Client: Which surface of the Clp protease adapter ClpS from Pseudobdellovibrionaceae does this 89-residue minibinder cover?

Target: MTRTGIETEDQIQEQTTKPKMFVVFVHNDPVTPRGFVVEVLTRYFQKNAEQATQIMMTAHTQGMGAVGVYTLEIAETRSSIANQYAREQGFPLHFSVQEEDQK

Starting binder: SEILRMLRLFQRFVREAEEELKAGENLEELLLDIEWTIDKLDQFLEMIDRMQEKGEVEDEEEAEEVKKEAKKLKKMLKAMKKEVERRLQ

Consultant: It covers the target's loop from Asn28 to Pro33, the helical residues Arg34, Met56, Met57 and His60, and a second loop around Phe91, using its own first two helices. All structures and binding effects here come from a predictive model, not from experiments.

Client: What do E29K, L32Q and M47I do together in helix 2?

Consultant: The modelled interaction gets much weaker. Originally, binder Glu29 forms a salt bridge with target Arg34, Leu32 lies against that arginine, and Met47 touches target Pro30. The variant has no reliable placement. Lysine may repel Arg34, but the three effects can't be separated.

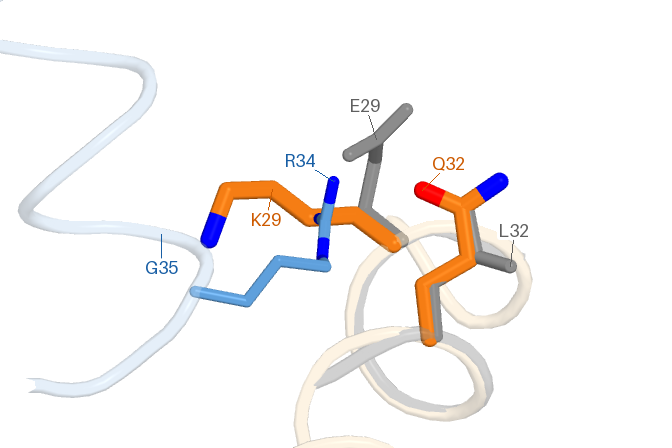
E29K and L32Q overlaid on the earlier pose, with old side chains gray, new ones orange, and target Arg34 and Gly35 blue. Here and below, any dashes link polar atoms that lie close in one sampled model; some don't hold up in repeat predictions, and the text doesn't count them.

Client: And L32I alone?

Consultant: This design is far less likely to bind, by the model, which can't settle on a pose. Isoleucine branches nearer the backbone than leucine and might fit less well beside target Arg34 in this particular binder, but the contacts don't explain so large a drop.

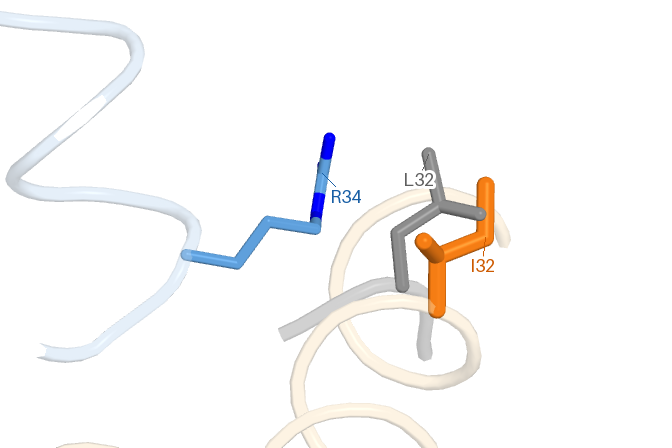
L32I beside target Arg34.

Client: What about D39S, further along helix 2?

Consultant: The modelled interaction gets stronger, making this the current lead. Aspartate and serine both hydrogen-bond to target His60. Serine perhaps keeps that bond without the cost of partly burying a charge.

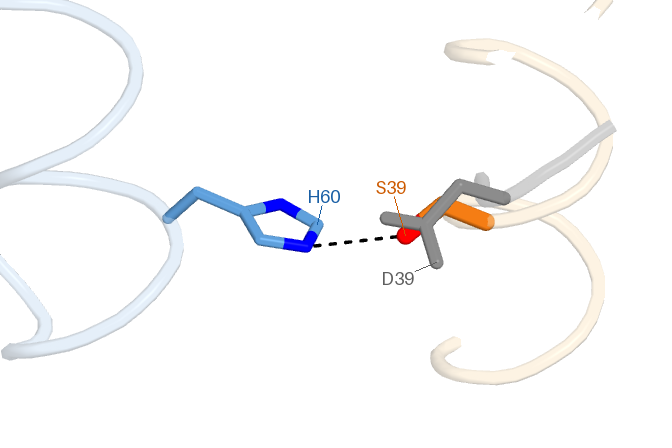
D39S beside target His60.

Client: Keeping that edit, what does Q43Y do?

Consultant: Predicted binding is about the same, so the current lead stays. Binder Gln43 hydrogen-bonds to target Asn28, whereas tyrosine rests against target Pro30, possibly an even trade.

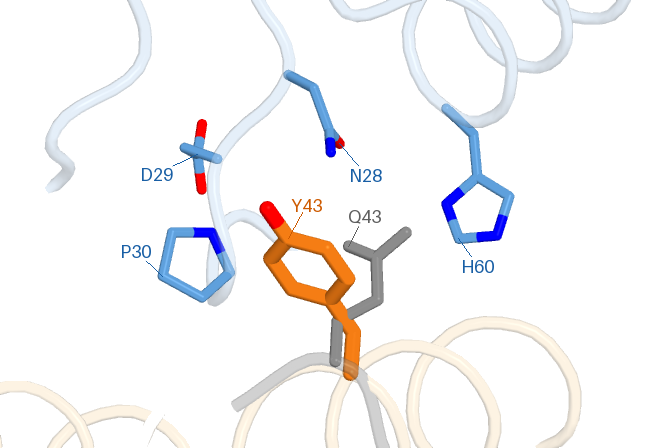
Q43Y with target Asn28, Asp29, Pro30 and His60.

Client: How about M6F and F13I in helix 1, with A79V in helix 3?

Consultant: The modelled interaction gets much stronger, and all three join the current lead. Binder Phe6 keeps methionine's contacts with target Pro30 and Val31 and also reaches Pro92. Ile13 sits against target Pro33, which Phe13 only grazed. Position 79 makes no consistent target contact either way. Fuller nonpolar packing is a plausible cause, though no single edit can take the credit.

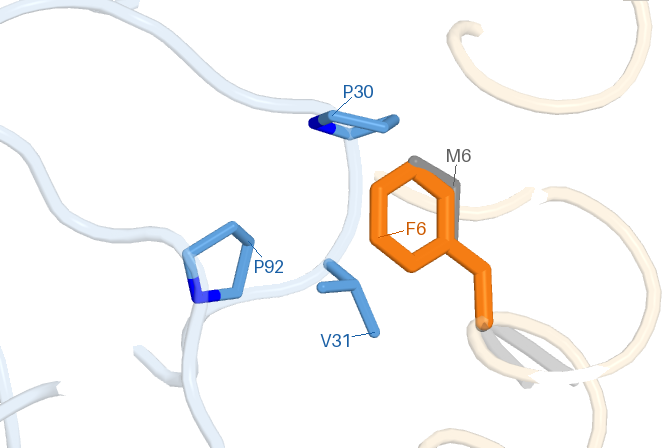
M6F with target Pro30, Val31 and Pro92.

Client: What happens with R12A, K40E and Q43G?

Consultant: Binding becomes far less likely, by the model, with no dependable pose. In the current lead, Arg12 hydrogen-bonds to the backbone of target Gln89. Lys40 and Gln43 both bond to target Asn28 and His60, and Lys40 also to the Asp29 backbone. Removing these side chains while reversing a charge probably dismantles that network.

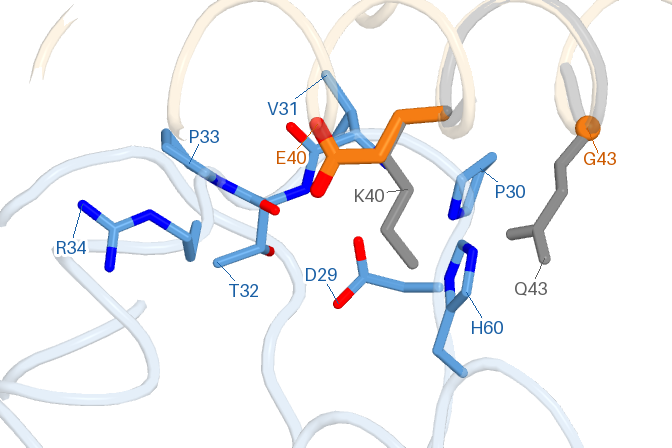
K40E and Q43G overlaid on the earlier pose, with target Asp29 through Arg34 and His60.

Client: And F44Q, in helix 2?

Consultant: The modelled interaction weakens sharply. Binder Phe44 lies against target Pro30, while the glutamine variant can't be placed with confidence. A polar amide is probably a poor substitute for an aromatic face against proline's ring.

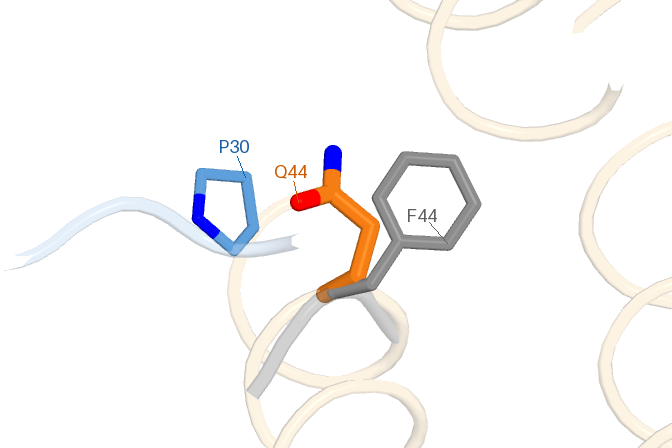
F44Q overlaid on the earlier pose beside target Pro30.

Client: What comes of E29P, L32A and Q43S?

Consultant: A much weaker predicted interaction. Binder Pro29 only brushes target Arg34, losing the salt bridge, although Ala32 still touches it. Ser43 loses glutamine's bonds to target Asn28 and His60. Binder Lys40 also lets go of His60, and Phe44 of target Pro30. Proline may disturb the helix too, but the blame can't be divided.

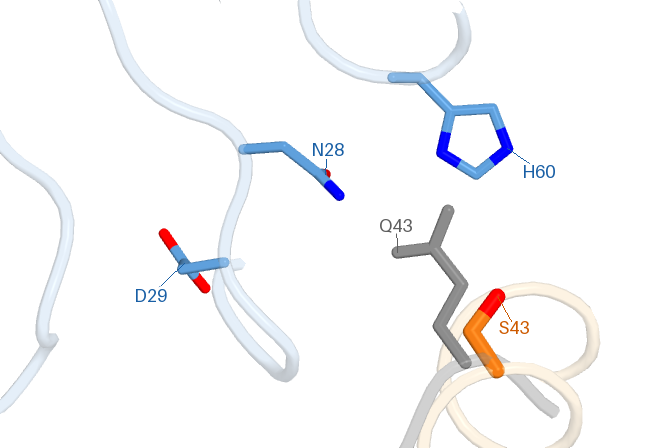
Q43S with target Asn28, Asp29 and His60.

Client: How does L9M fare in helix 1?

Consultant: It is less likely to bind, by the model. Binder Leu9 contacts target Val31 and Phe91; methionine keeps both and adds Gly90. The contacts don't explain the loss, though a more flexible side chain may cost more to hold still.

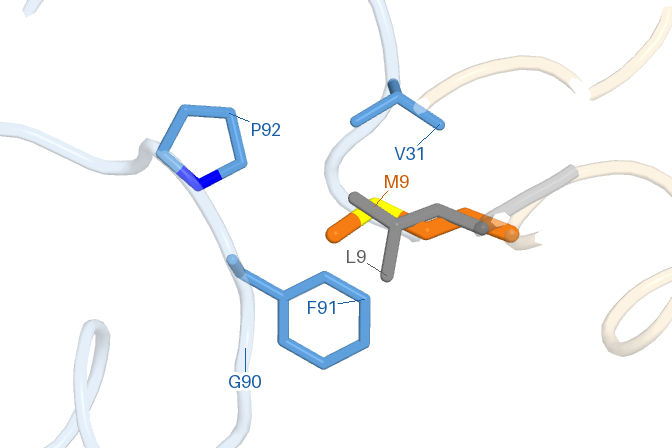
L9M with target Val31, Gly90, Phe91 and Pro92.

Client: And F10H, next door?

Consultant: The modelled interaction strengthens, so His10 enters the current lead. Like phenylalanine, it rests on target Val31, but it also hydrogen-bonds to the backbone of Pro30. A ring with a polar edge seems to suit a loop offering both nonpolar side chains and exposed backbone.

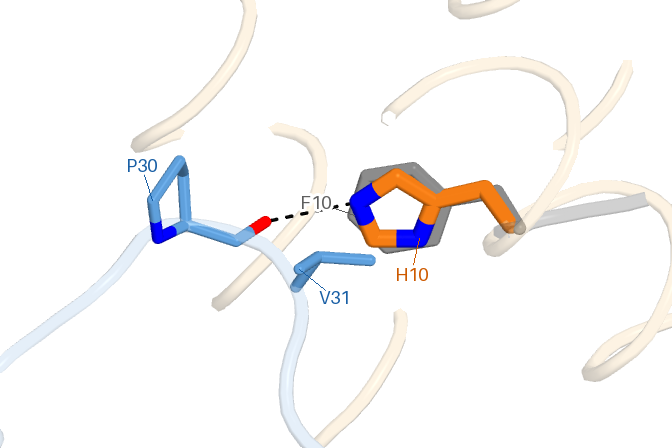
F10H with target Pro30 and Val31.

Client: What does L32K do to that design?

Consultant: It makes predicted binding far less likely, and the pose is uncertain. Binder Leu32 lies along target Arg34, so lysine would presumably bring two positive charges together.

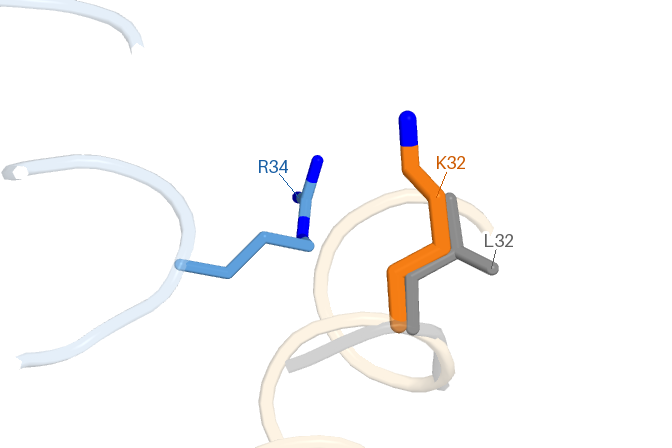
L32K overlaid on the earlier pose beside target Arg34.

Client: What about F6I?

Consultant: The modelled interaction is essentially unchanged, and Phe6 stays. Isoleucine still touches target Pro30 and Val31 but misses Pro92. Binder Arg5 and Leu9 lose target Gly90, and Trp36 loses target Met57, so these contacts appear dispensable here.

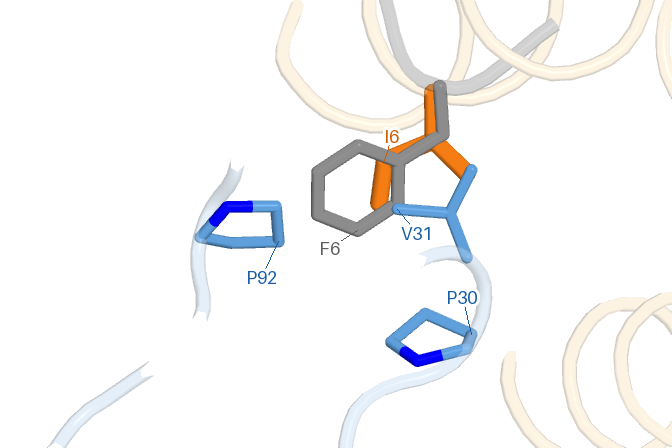
F6I with target Pro30, Val31 and Pro92.

Client: And L9H, L32I and K40R together?

Consultant: The model makes this design much less likely to bind. Binder His9 gains a bond to the target's Gly90 backbone but loses Phe91, while Ile32 still touches target Arg34. Arg40 keeps the bonds to target Asn28 and Asp29 and adds the Thr32 backbone, but gives up His60. Binder Arg5 and Gln43 lose their backbone bonds, and Trp36 loses target Met57. The new bonds apparently don't repay the losses.

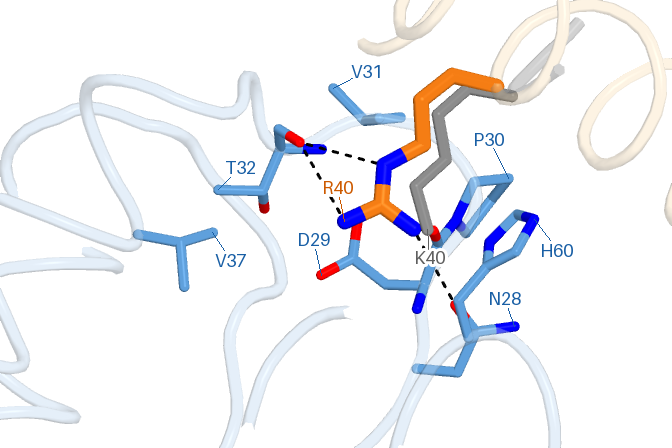
K40R with target Asn28 through Thr32, Val37 and His60.

Client: What does L32I do by itself in the current lead?

Consultant: Predicted binding holds about level, and Leu32 is retained. Either side chain lies against target Arg34. This points toward L9H, K40R or the combination as the previous design's problem. The same edit did badly in the starting binder, so tolerance seems to depend on the rest of the interface.

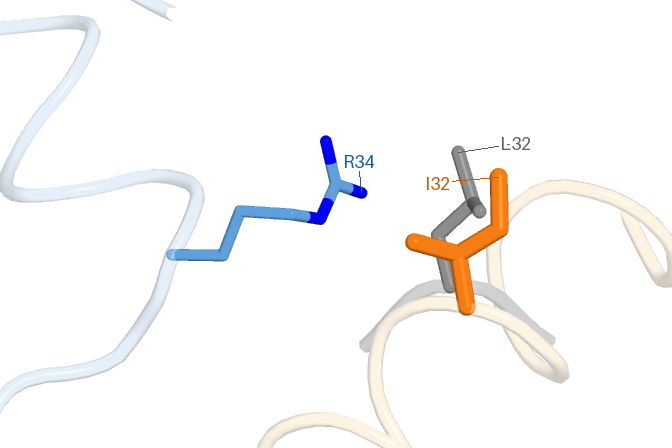
L32I next to target Arg34.

Client: How does Q43W turn out?

Consultant: The modelled interaction gets much weaker. Tryptophan leans on target Pro30, replacing glutamine's bonds to Asn28 and the His60 backbone. Binder Lys40 also loses its His60 bond, and Leu9 its contact with target Gly90. Tyrosine was tolerated in an earlier lead, so the greater bulk or the changed surroundings may matter.

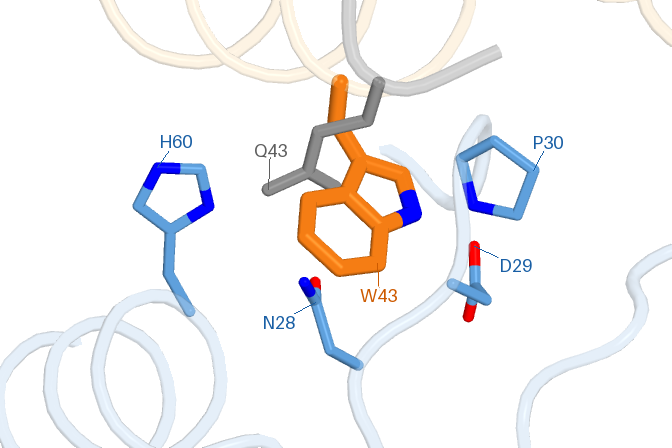
Q43W with target Asn28, Asp29, Pro30 and His60.

Client: And Q43G alone?

Consultant: That design is less likely to bind, by the model. Glycine makes no lasting target contact, so glutamine's bonds disappear, and binder Lys40 again parts from target His60. Gln43 may help position this stretch of helix, which glycine could also loosen.

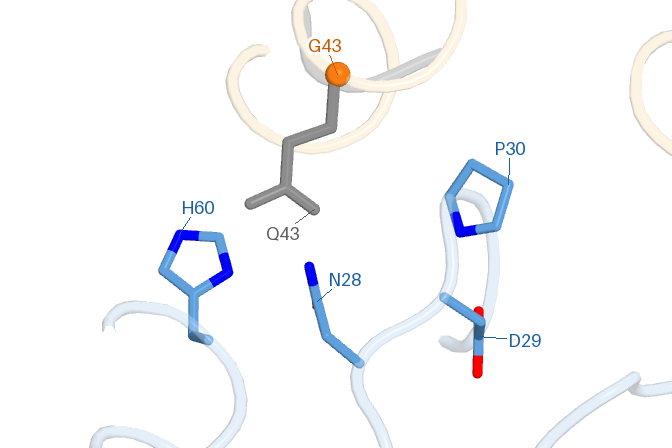
Q43G with target Asn28, Asp29, Pro30 and His60.

Client: What about D33G, earlier in that helix?

Consultant: The predicted interaction is far weaker, with no trustworthy pose. Binder Asp33 forms a salt bridge with target Arg34. Glycine removes the charge and adds flexibility, and either could contribute.

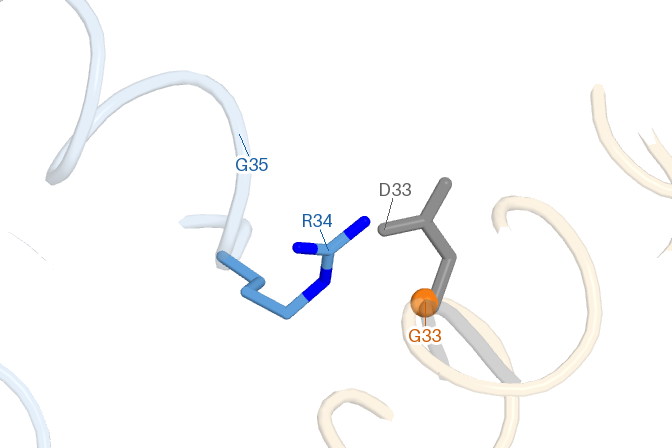
D33G overlaid on the earlier pose, with target Arg34 and Gly35.

Client: What do S39Y, K40N and Q43N give?

Consultant: A weaker modelled interaction. Binder Tyr39 lies against target His60 and bonds to its backbone. Asn40 bonds to the target's Val31 and Thr32 backbone instead of Asn28, Asp29 and His60, while Asn43 scarcely reaches target Asn28 and Pro30. Binder Trp36 and Met47 lose target Met57 and Pro30, respectively. The asparagines may be too short to span this site, though neither edit is isolated.

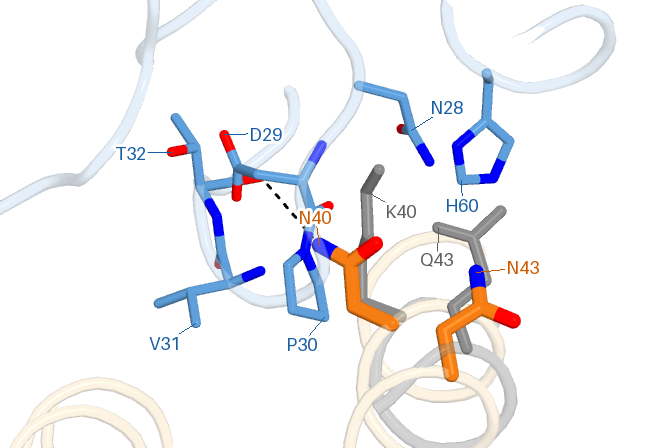
K40N and Q43N with target Asn28 through Thr32 and His60.

Client: Which design is best overall?

Consultant: The one carrying M6F, F10H, F13I, D39S and A79V. Its modelled interaction is much stronger than the starting binder's, and its interface is confidently predicted.

Final binder: SEILRFLRLHQRIVREAEEELKAGENLEELLLDIEWTISKLDQFLEMIDRMQEKGEVEDEEEAEEVKKEAKKLKKMLKVMKKEVERRLQ

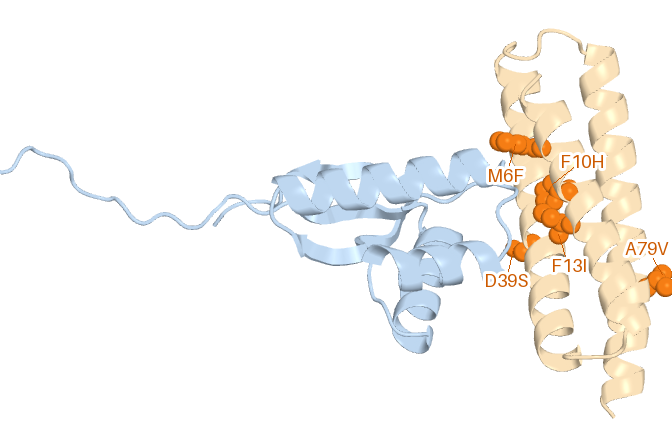
The final complex, with the target pale blue, the binder pale orange, and side chains that differ from the start as orange spheres.

Client: So what does this target want from a binder?

Consultant: The predictions favor nonpolar cover for the target's loops. On binder helix 1, that means phenylalanine or isoleucine at 6 against Pro30 and Val31, leucine at 9 against Val31 and Phe91, and possibly isoleucine at 13 against Pro33. Histidine at 10 adds a backbone bond. From helix 2, Phe44 and Met47 also cover target Pro30. Binder Trp36 spans target Pro33, Arg34, Met56, Met57 and His60, although no edit tests it.

Around target Arg34, they favor acidic residues at binder position 33 and probably 29, with leucine at 32, or isoleucine in some settings. Toward target Asn28 and His60, they favor a small, neutral Ser39 and the long hydrogen-bonding side chains of Lys40 and Gln43.

They disfavor positive charge beside target Arg34 and, in the binder, methionine at 9, glycine at 33 or 43, tryptophan at 43 and glutamine at 44.